User: The target is an N-acetyltransferase domain-containing protein from an unclassified Streptomyces.

Target sequence: MSTHIPGLSGPGDECLLLVHVRQVVGQVHYRICTDCAQGVITALTLDERFLGSGLGTRALSHLRSRHPGLAWRSTLSMRTTRDLLRRMRIPTVMADTLCAHGPAAA

Starting nanobody binder, numbered sequentially: QVQLVESGGGLVQPGGSLRLSCAASRSISSNYYMGWYRQAPGKERESVASHFRNIPAYYADSVKGRFTISRDNAKNTVYLQMNSLKPEDTAVYYCTTFSITTMEASWGQGTQVTVSS

This is the structural model for those sequences.
Amino acid sequence: MSTHIPGLSGPGDECLLLVHVRQVVGQVHYRICTDCAQGVITALTLDERFLGSGLGTRALSHLRSRHPGLAWRSTLSMRTTRDLLRRMRIPTVMADTLCAHGPAAA
Amino acid sequence: QVQLVESGGGLVQPGGSLRLSCAASRSISSNYYMGWYRQAPGKERESVASHFRNIPAYYADSVKGRFTISRDNAKNTVYLQMNSLKPEDTAVYYCTTFSITTMEASWGQGTQVTVSS
Repeated sequence: MSTHIPGLSGPGDECLLLVHVRQVVGQVHYRICTDCAQGVITALTLDERFLGSGLGTRALSHLRSRHPGLAWRSTLSMRTTRDLLRRMRIPTVMADTLCAHGPAAA
Repeated sequence: QVQLVESGGGLVQPGGSLRLSCAASRSISSNYYMGWYRQAPGKERESVASHFRNIPAYYADSVKGRFTISRDNAKNTVYLQMNSLKPEDTAVYYCTTFSITTMEASWGQGTQVTVSS
């Protein structure tokens, strides 16, 4: 089961918690730019017991469903997430190629 | 509902260190997700670090290797050790909790960290 952390509003980093049997087993950190219709995955951590379990795929699918119509990108370059991002057709980009919209031009 | 009080912010020179504390008003046992966010003037909120039980702690790339999150459940306190501070770390730092039992989040009022020569 995936859930947002309540109480976060406005533009900026958001977090999707991955909850399994009443435990947080992972997190997805991401950002939305509505002006460019883009979403950016900035971090993904998962309990190692759940690596290869399909939980990462379900989390990213849920995120896409929650924010339809976005072009998803990732700044993750680690080997452990590369295959998942490739399967989900989420290209890896450099942080300096992201859009500059919103107050947090990185 | 859990009340959170941050402390330990202040003015520090570049290269310096600070340790932020976040005291919770009730038990923050292993069923609590704990995190630190920051927001600088004119910038969007940034997730800095977080921790839950046996999951590896999360750190933003901008702070990896310099910041360490830890907790002391006996004191109901979460810490953020900030080393090798840079002017870019200047922000208000907020502590947050999330209970997987009640599905409720709480936020502290924030503590100012200023890194300036």

Expert: Every structure and effect here is computed, not measured, and comes from comparing predicted interfaces.

User: Does the binder's Ile55→Leu variant gain or lose affinity relative to the starting design?

Expert: Neither, by prediction. In CDR2, leucine keeps isoleucine's contacts with target Val24 and Val25 and adds Asp47, while contacts with target Pro6 disappear elsewhere. The starting design remains the template, meaning the best so far.

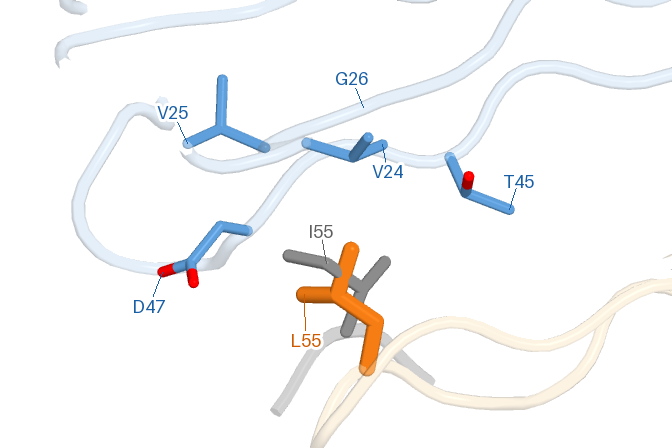
Ile55→Leu near target Val24, Val25 and Asp47, with the old side chain gray, the new one orange and target residues blue. Each close-up shows one of several predicted models, with close polar atoms joined by dashes; a bond that most other predictions lack is treated as absent in the text.

User: Explain what Ile55→Tyr/Met103→Tyr does to binding.

Expert: It severely impairs predicted binding. Ile55 lies against target Val24 and Val25, and Met103 in CDR3 against target Thr3. With both replaced by bulky tyrosines, no reliable pose emerges, and either could be responsible.

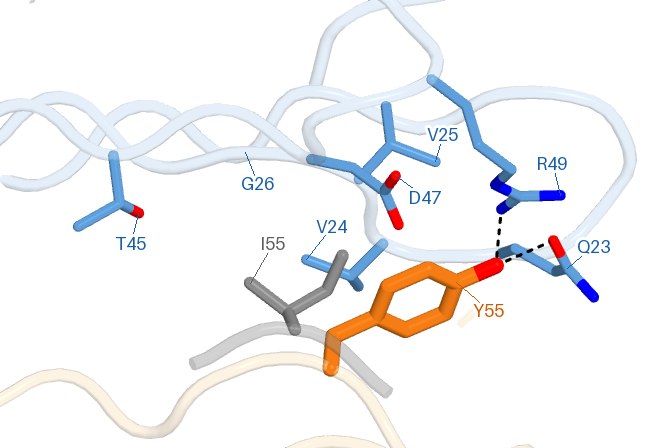
Ile55→Tyr near target Val24, Val25 and Asp47.

User: How would Tyr33→Thr/Ile55→Leu change the interaction?

Expert: It is expected to weaken it greatly, leaving no dependable pose. Leu55 alone is tolerated, so suspicion falls on Thr33. In CDR1, Tyr33 touches target Ile5 and Leu17 and hydrogen-bonds to Gln27, a span threonine probably cannot cover.

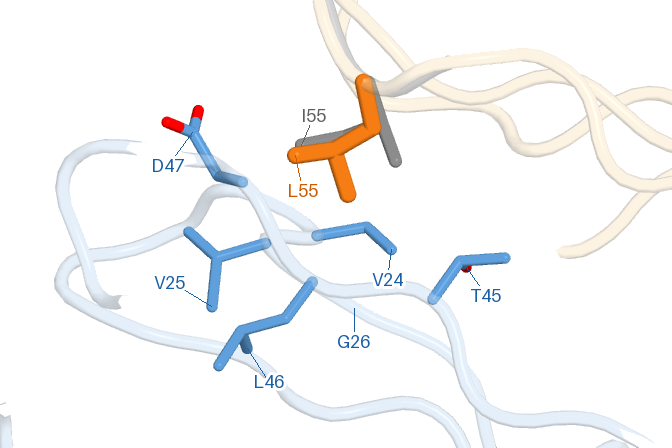
Ile55→Leu, overlaid on the earlier design's pose, near target Val24, Val25 and Asp47.

User: Does Tyr58→Val gain or lose affinity?

Expert: It loses a great deal of predicted affinity, and its placement becomes uncertain. The Tyr58 ring in CDR2 rests on target His29 and Ala43, and valine may be too short to replace it.

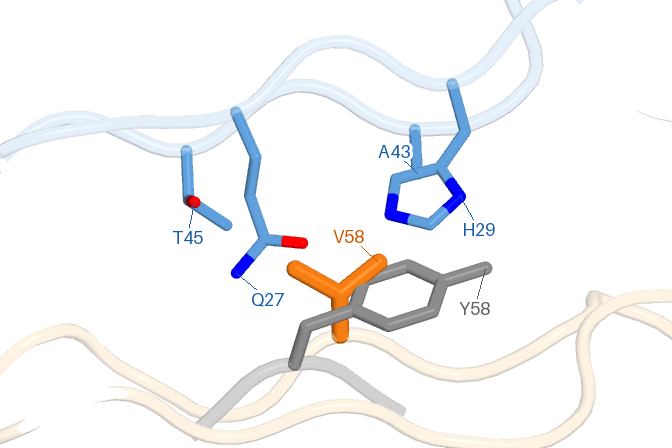
Tyr58→Val near target His29 and Ala43.

User: What does Phe52→Tyr/Tyr58→Ile do to binding?

Expert: It leaves predicted binding about the same, so the template stands. Tyr52 in CDR2 keeps the contacts with target Gln23 and Val24 and adds a hydrogen bond to the Val24 backbone. Ile58 retains target His29 and trades Ala43 for Gln27 and Thr45. Both changes may be harmless, or one may offset the other.

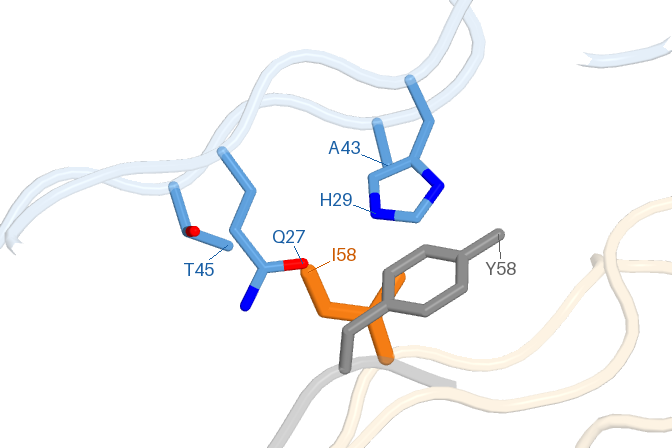
Tyr58→Ile near target Gln27, His29, Ala43 and Thr45.

User: How would Ile55→Tyr/Phe98→Trp affect the interaction?

Expert: It would weaken it sharply, according to the prediction, with no credible pose. Phe98 in CDR3 sits against target Thr3, Pro6 and Leu17, where tryptophan may be too large. Tyr55 also appears in an earlier heavy loss, but neither change is tested alone.

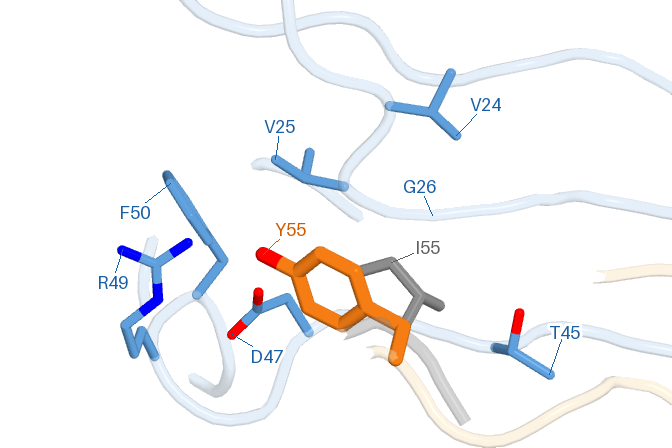
Ile55→Tyr, overlaid on the earlier design's pose, near target Val24, Val25 and Asp47.

User: Does Ile55→Leu/Ile100→Val gain or lose affinity?

Expert: It gains predicted affinity and becomes the template. Leu55 again adds target Asp47, while the smaller Val100 in CDR3 keeps target Arg22 and releases Gln23. Since Leu55 alone is neutral, Val100 or the pairing probably helps, though the contacts don't show why.

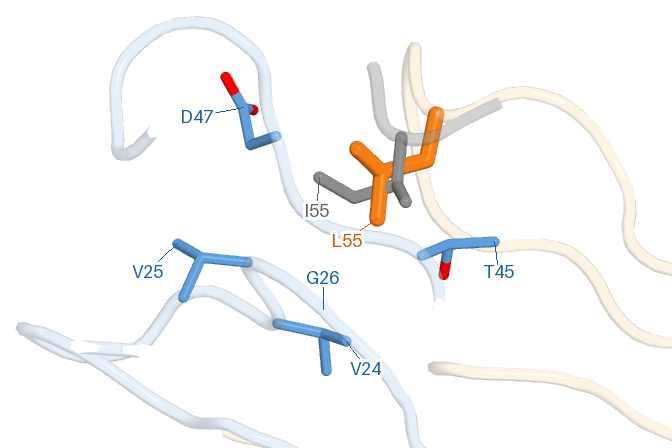
Ile55→Leu near target Val24, Val25 and Asp47.

User: Explain what Tyr33→Leu/Val100→Ile does to binding.

Expert: It badly impairs modelled binding. Leu33 keeps target Leu17 and Val24 but loses Ile5 and, having no polar group, the hydrogen bond to Gln27. Ile100 touches target Arg22 as valine does, yet it undoes part of the previous gain's changes and may share the blame.

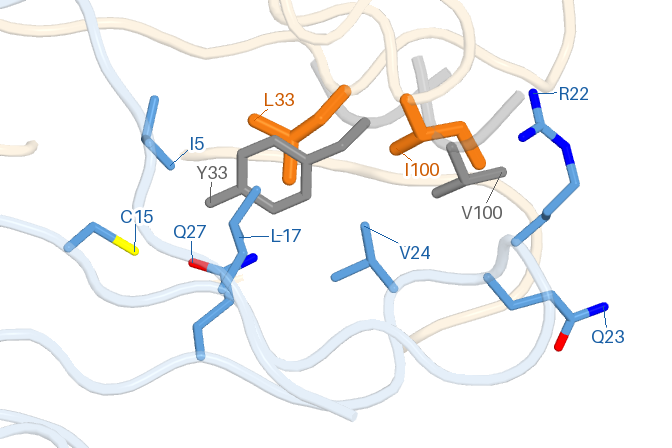
Tyr33→Leu/Val100→Ile near target Ile5, Leu17, Arg22, Val24 and Gln27.

User: How would Leu55→Phe change the interaction?

Expert: It is predicted to strengthen it, so Phe55 joins the template. The ring keeps target Val24, Val25 and Asp47 and extends to Gly26, Gln27 and Thr45. A flat, nonpolar face plausibly covers these target strands better than a branched chain.

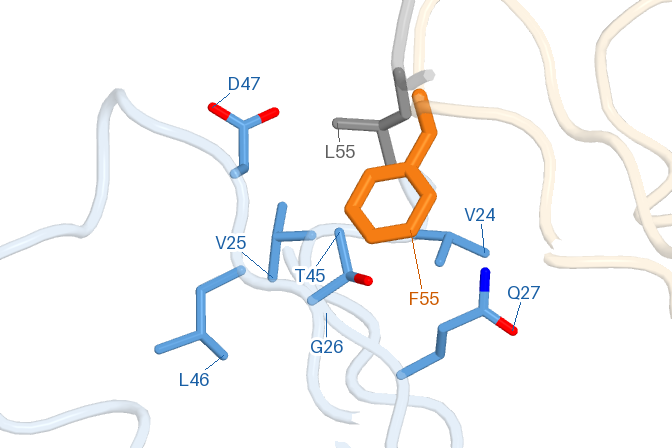
Leu55→Phe near target Val24 to Gln27, Thr45 and Asp47.

User: Does Tyr33→Lys/Phe55→Ile gain or lose affinity?

Expert: It loses heavily in the prediction, and no trustworthy pose remains. Lysine would bring a charge beside the nonpolar target Leu17 and Val24, while Ile55 gives up the broad ring. Both could contribute.

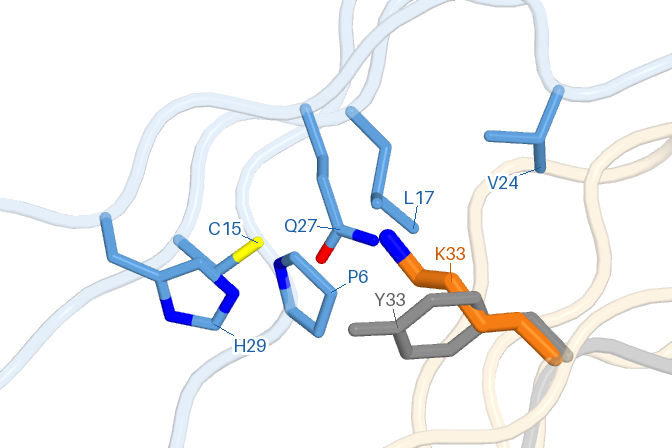
Tyr33→Lys, overlaid on the earlier design's pose, near target Leu17, Val24 and Gln27.

User: What does Phe98→Tyr do to binding?

Expert: It impairs predicted binding. Phe98 now touches target His4 and Leu17, and tyrosine keeps only Leu17. The binder's Phe55 also loses target Val24, and its Met103 loses target Val19. The added hydroxyl seems ill suited to this largely nonpolar spot.

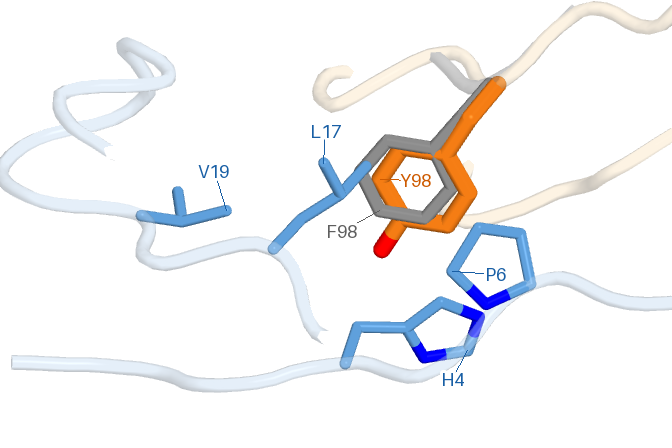
Phe98→Tyr near target His4, Leu17 and Val19.

User: How would Tyr58→Trp affect the interaction?

Expert: It would be expected to weaken it. Tryptophan still rests on target His29 and Ala43, but Phe55 parts from target Gln27 and Met103 from target Val19. The larger ring may nudge the binder out of place.

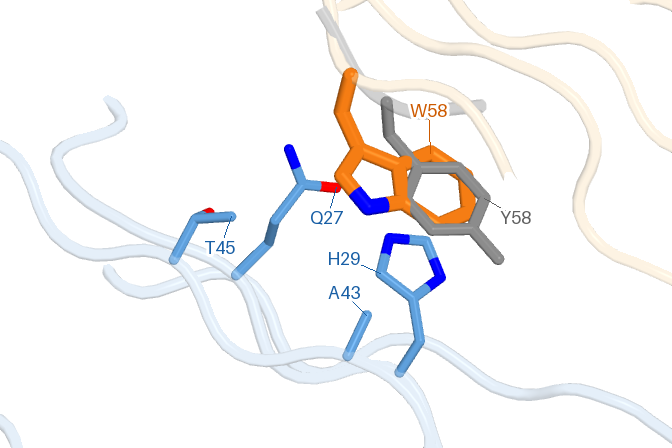
Tyr58→Trp near target Gln27, His29 and Ala43.

User: Does Tyr33→Ser/Phe98→Trp gain or lose affinity?

Expert: Predicted affinity falls steeply, with no convincing pose. Both original rings meet target Leu17, so shrinking one and enlarging the other may spoil the fit there. Their separate effects are unknown.

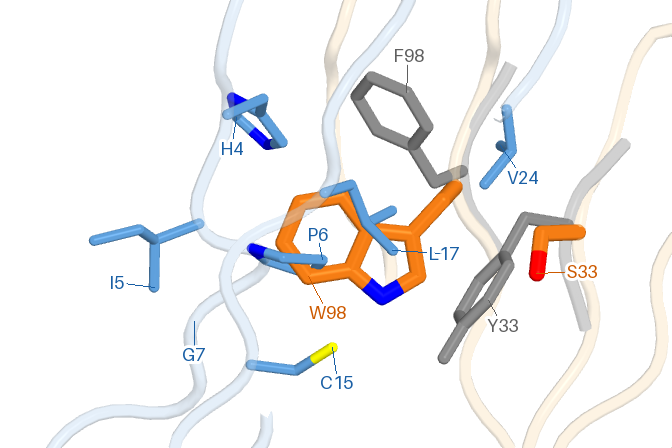
Tyr33→Ser/Phe98→Trp, overlaid on the earlier design's pose, near target His4, Leu17 and Val24.

User: Explain what Tyr33→Ser/Phe55→Leu does to binding.

Expert: It greatly impairs modelled binding. Leu55 reverses an earlier gain but is compatible with a defined pose in previous designs. The lack of one here therefore points toward Ser33, probably too short to reach target Leu17 or Gln27.

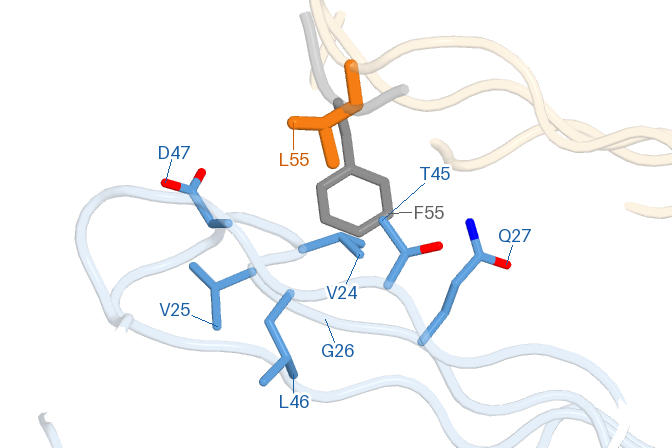
Phe55→Leu, overlaid on the earlier design's pose, near target Val24 to Gln27 and Thr45.

User: How would Tyr33→Pro/Phe98→Tyr change the interaction?

Expert: It is predicted to weaken it. Pro33 keeps target Leu17 and Val24 but loses the hydrogen bond to Gln27. Tyr98 keeps target Leu17 and trades His4 for a hydrogen bond to Ser2. Tyr98 alone is also unfavorable, so proline's share is unclear, though it fares better than its small size might suggest.

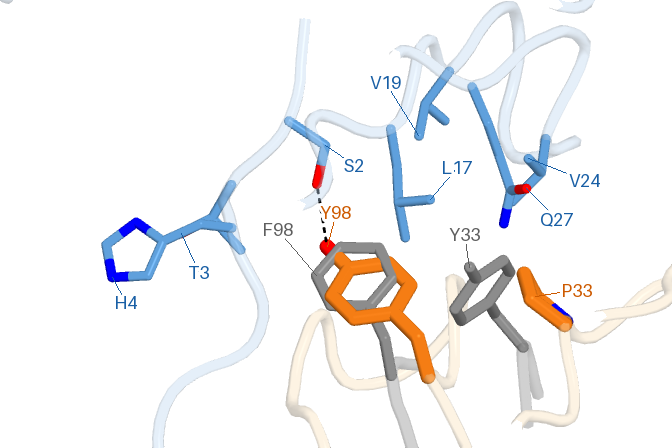
Tyr33→Pro/Phe98→Tyr near target Ser2, Leu17, Val24 and Gln27.

User: Does Thr101→Asp gain or lose affinity?

Expert: Neither, as computed, and the template stays. Thr101 in CDR3 only grazes target Arg22, whereas Asp101 hydrogen-bonds to it through the backbone, without a salt bridge. Tyr33 meanwhile loses its hydrogen bond to target Gln27, which may cancel any benefit.

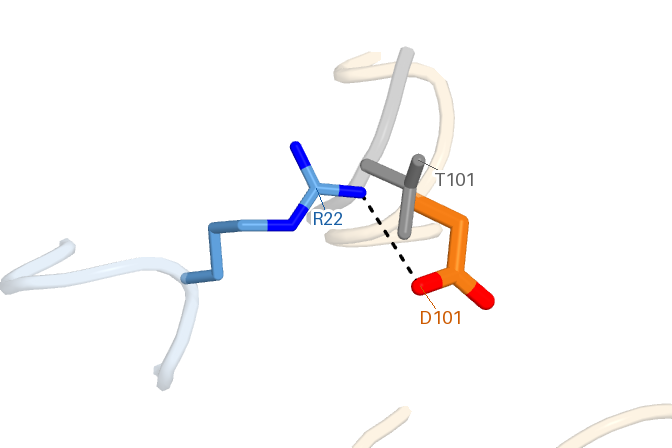
Thr101→Asp beside target Arg22.

User: What does Tyr33→Trp/Thr101→Asp do to binding?

Expert: It enhances predicted binding, and both changes enter the template. Trp33 keeps target Leu17 and a hydrogen bond to Gln27, and exchanges Val24 for Cys15. Asp101 again bonds to target Arg22 through the backbone, and the binder's Ser47 and Ser50 gain hydrogen bonds to target Asp13 and His29, respectively. With Asp101 neutral alone, tryptophan is the likely source, perhaps because it pairs a broad surface with a hydrogen-bond donor.

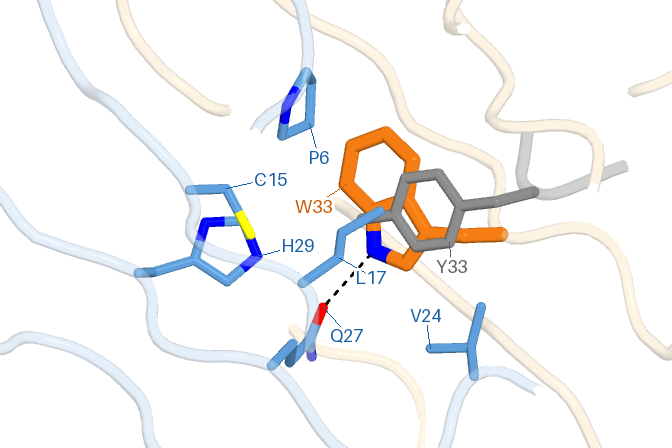
Tyr33→Trp near target Cys15, Leu17, Val24 and Gln27.

User: How would Tyr58→Arg/Met103→Ala affect the interaction?

Expert: It would weaken it drastically in the prediction, leaving the pose unresolved. Arginine replaces the ring on target His29 and Ala43 with a flexible, charged chain, and alanine removes most of the side chain touching target Val19. Either could be costly.

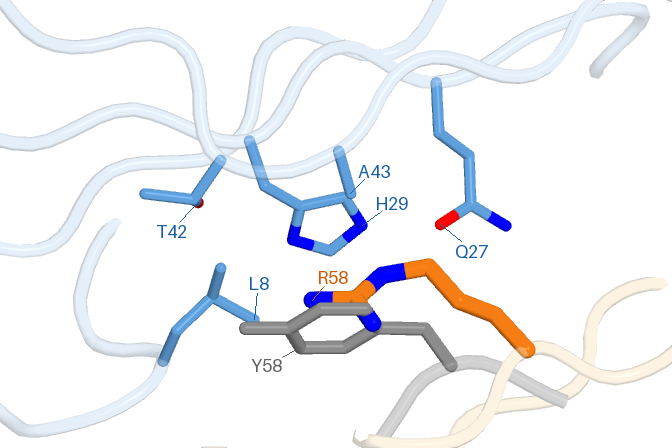
Tyr58→Arg near target Gln27, His29 and Ala43.

User: Does Phe98→Ala gain or lose affinity?

Expert: It loses much of its predicted affinity. In this template Phe98 nestles against target Leu17, Val19 and Val24, while alanine only brushes Leu17. The binder shifts, and the newly gained serine hydrogen bonds break, suggesting that this ring anchors the pose.

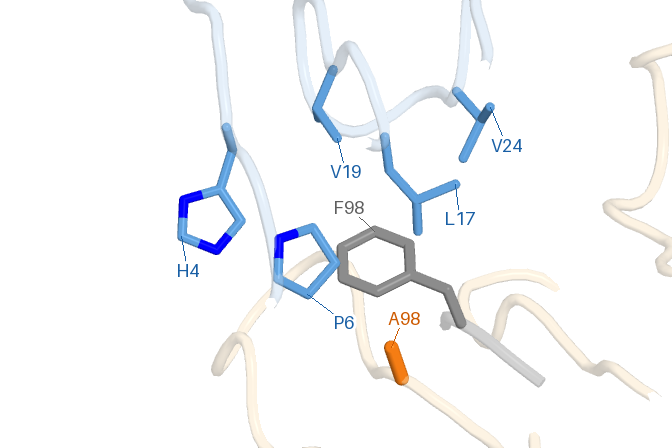
Phe98→Ala near target Leu17, Val19 and Val24.

User: Which design is best overall?

Expert: The one carrying Tyr33→Trp/Ile55→Phe/Ile100→Val/Thr101→Asp. Its predicted binding is far better than the starting design's, and its interface is modelled with confidence.

Final sequence: QVQLVESGGGLVQPGGSLRLSCAASRSISSNYWMGWYRQAPGKERESVASHFRNFPAYYADSVKGRFTISRDNAKNTVYLQMNSLKPEDTAVYYCTTFSVDTMEASWGQGTQVTVSS

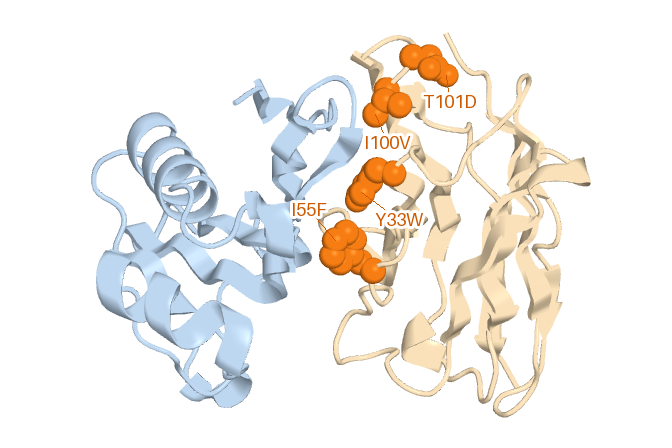
The whole final complex, with the target pale blue, the binder pale orange and side chains that differ from the start as orange spheres.

User: What does this target want from a binder?

Expert: The predictions favor aromatic side chains laid across its strands. Binder position 33 does best as tryptophan, covering target Cys15 and Leu17 and hydrogen-bonding to Gln27. Position 98 wants phenylalanine against target Leu17, Val19 and Val24. Position 55 favors phenylalanine, which ends up on target Thr45 and Asp47, while Phe52 covers target Val24 to Gln27. Tyrosine suits position 58, on target His29 and Ala43, although isoleucine is tolerated alongside Tyr52.

Around that core, valine appears preferable at binder position 100, and both it and Asp101 make backbone hydrogen bonds with target Arg22. The binder's Arg53 forms a salt bridge with target Asp47, and its framework residues Glu44, Arg45 and Ser47 hold the target loop from Pro11 to Asp13, though these four positions are untested.

The predictions argue against alanine or tyrosine at 98 and valine or tryptophan at 58. Small, aliphatic or charged residues at 33, tyrosine at 55, tryptophan at 98, arginine at 58 and replacements for Met103 also look risky, but each appears only alongside another change.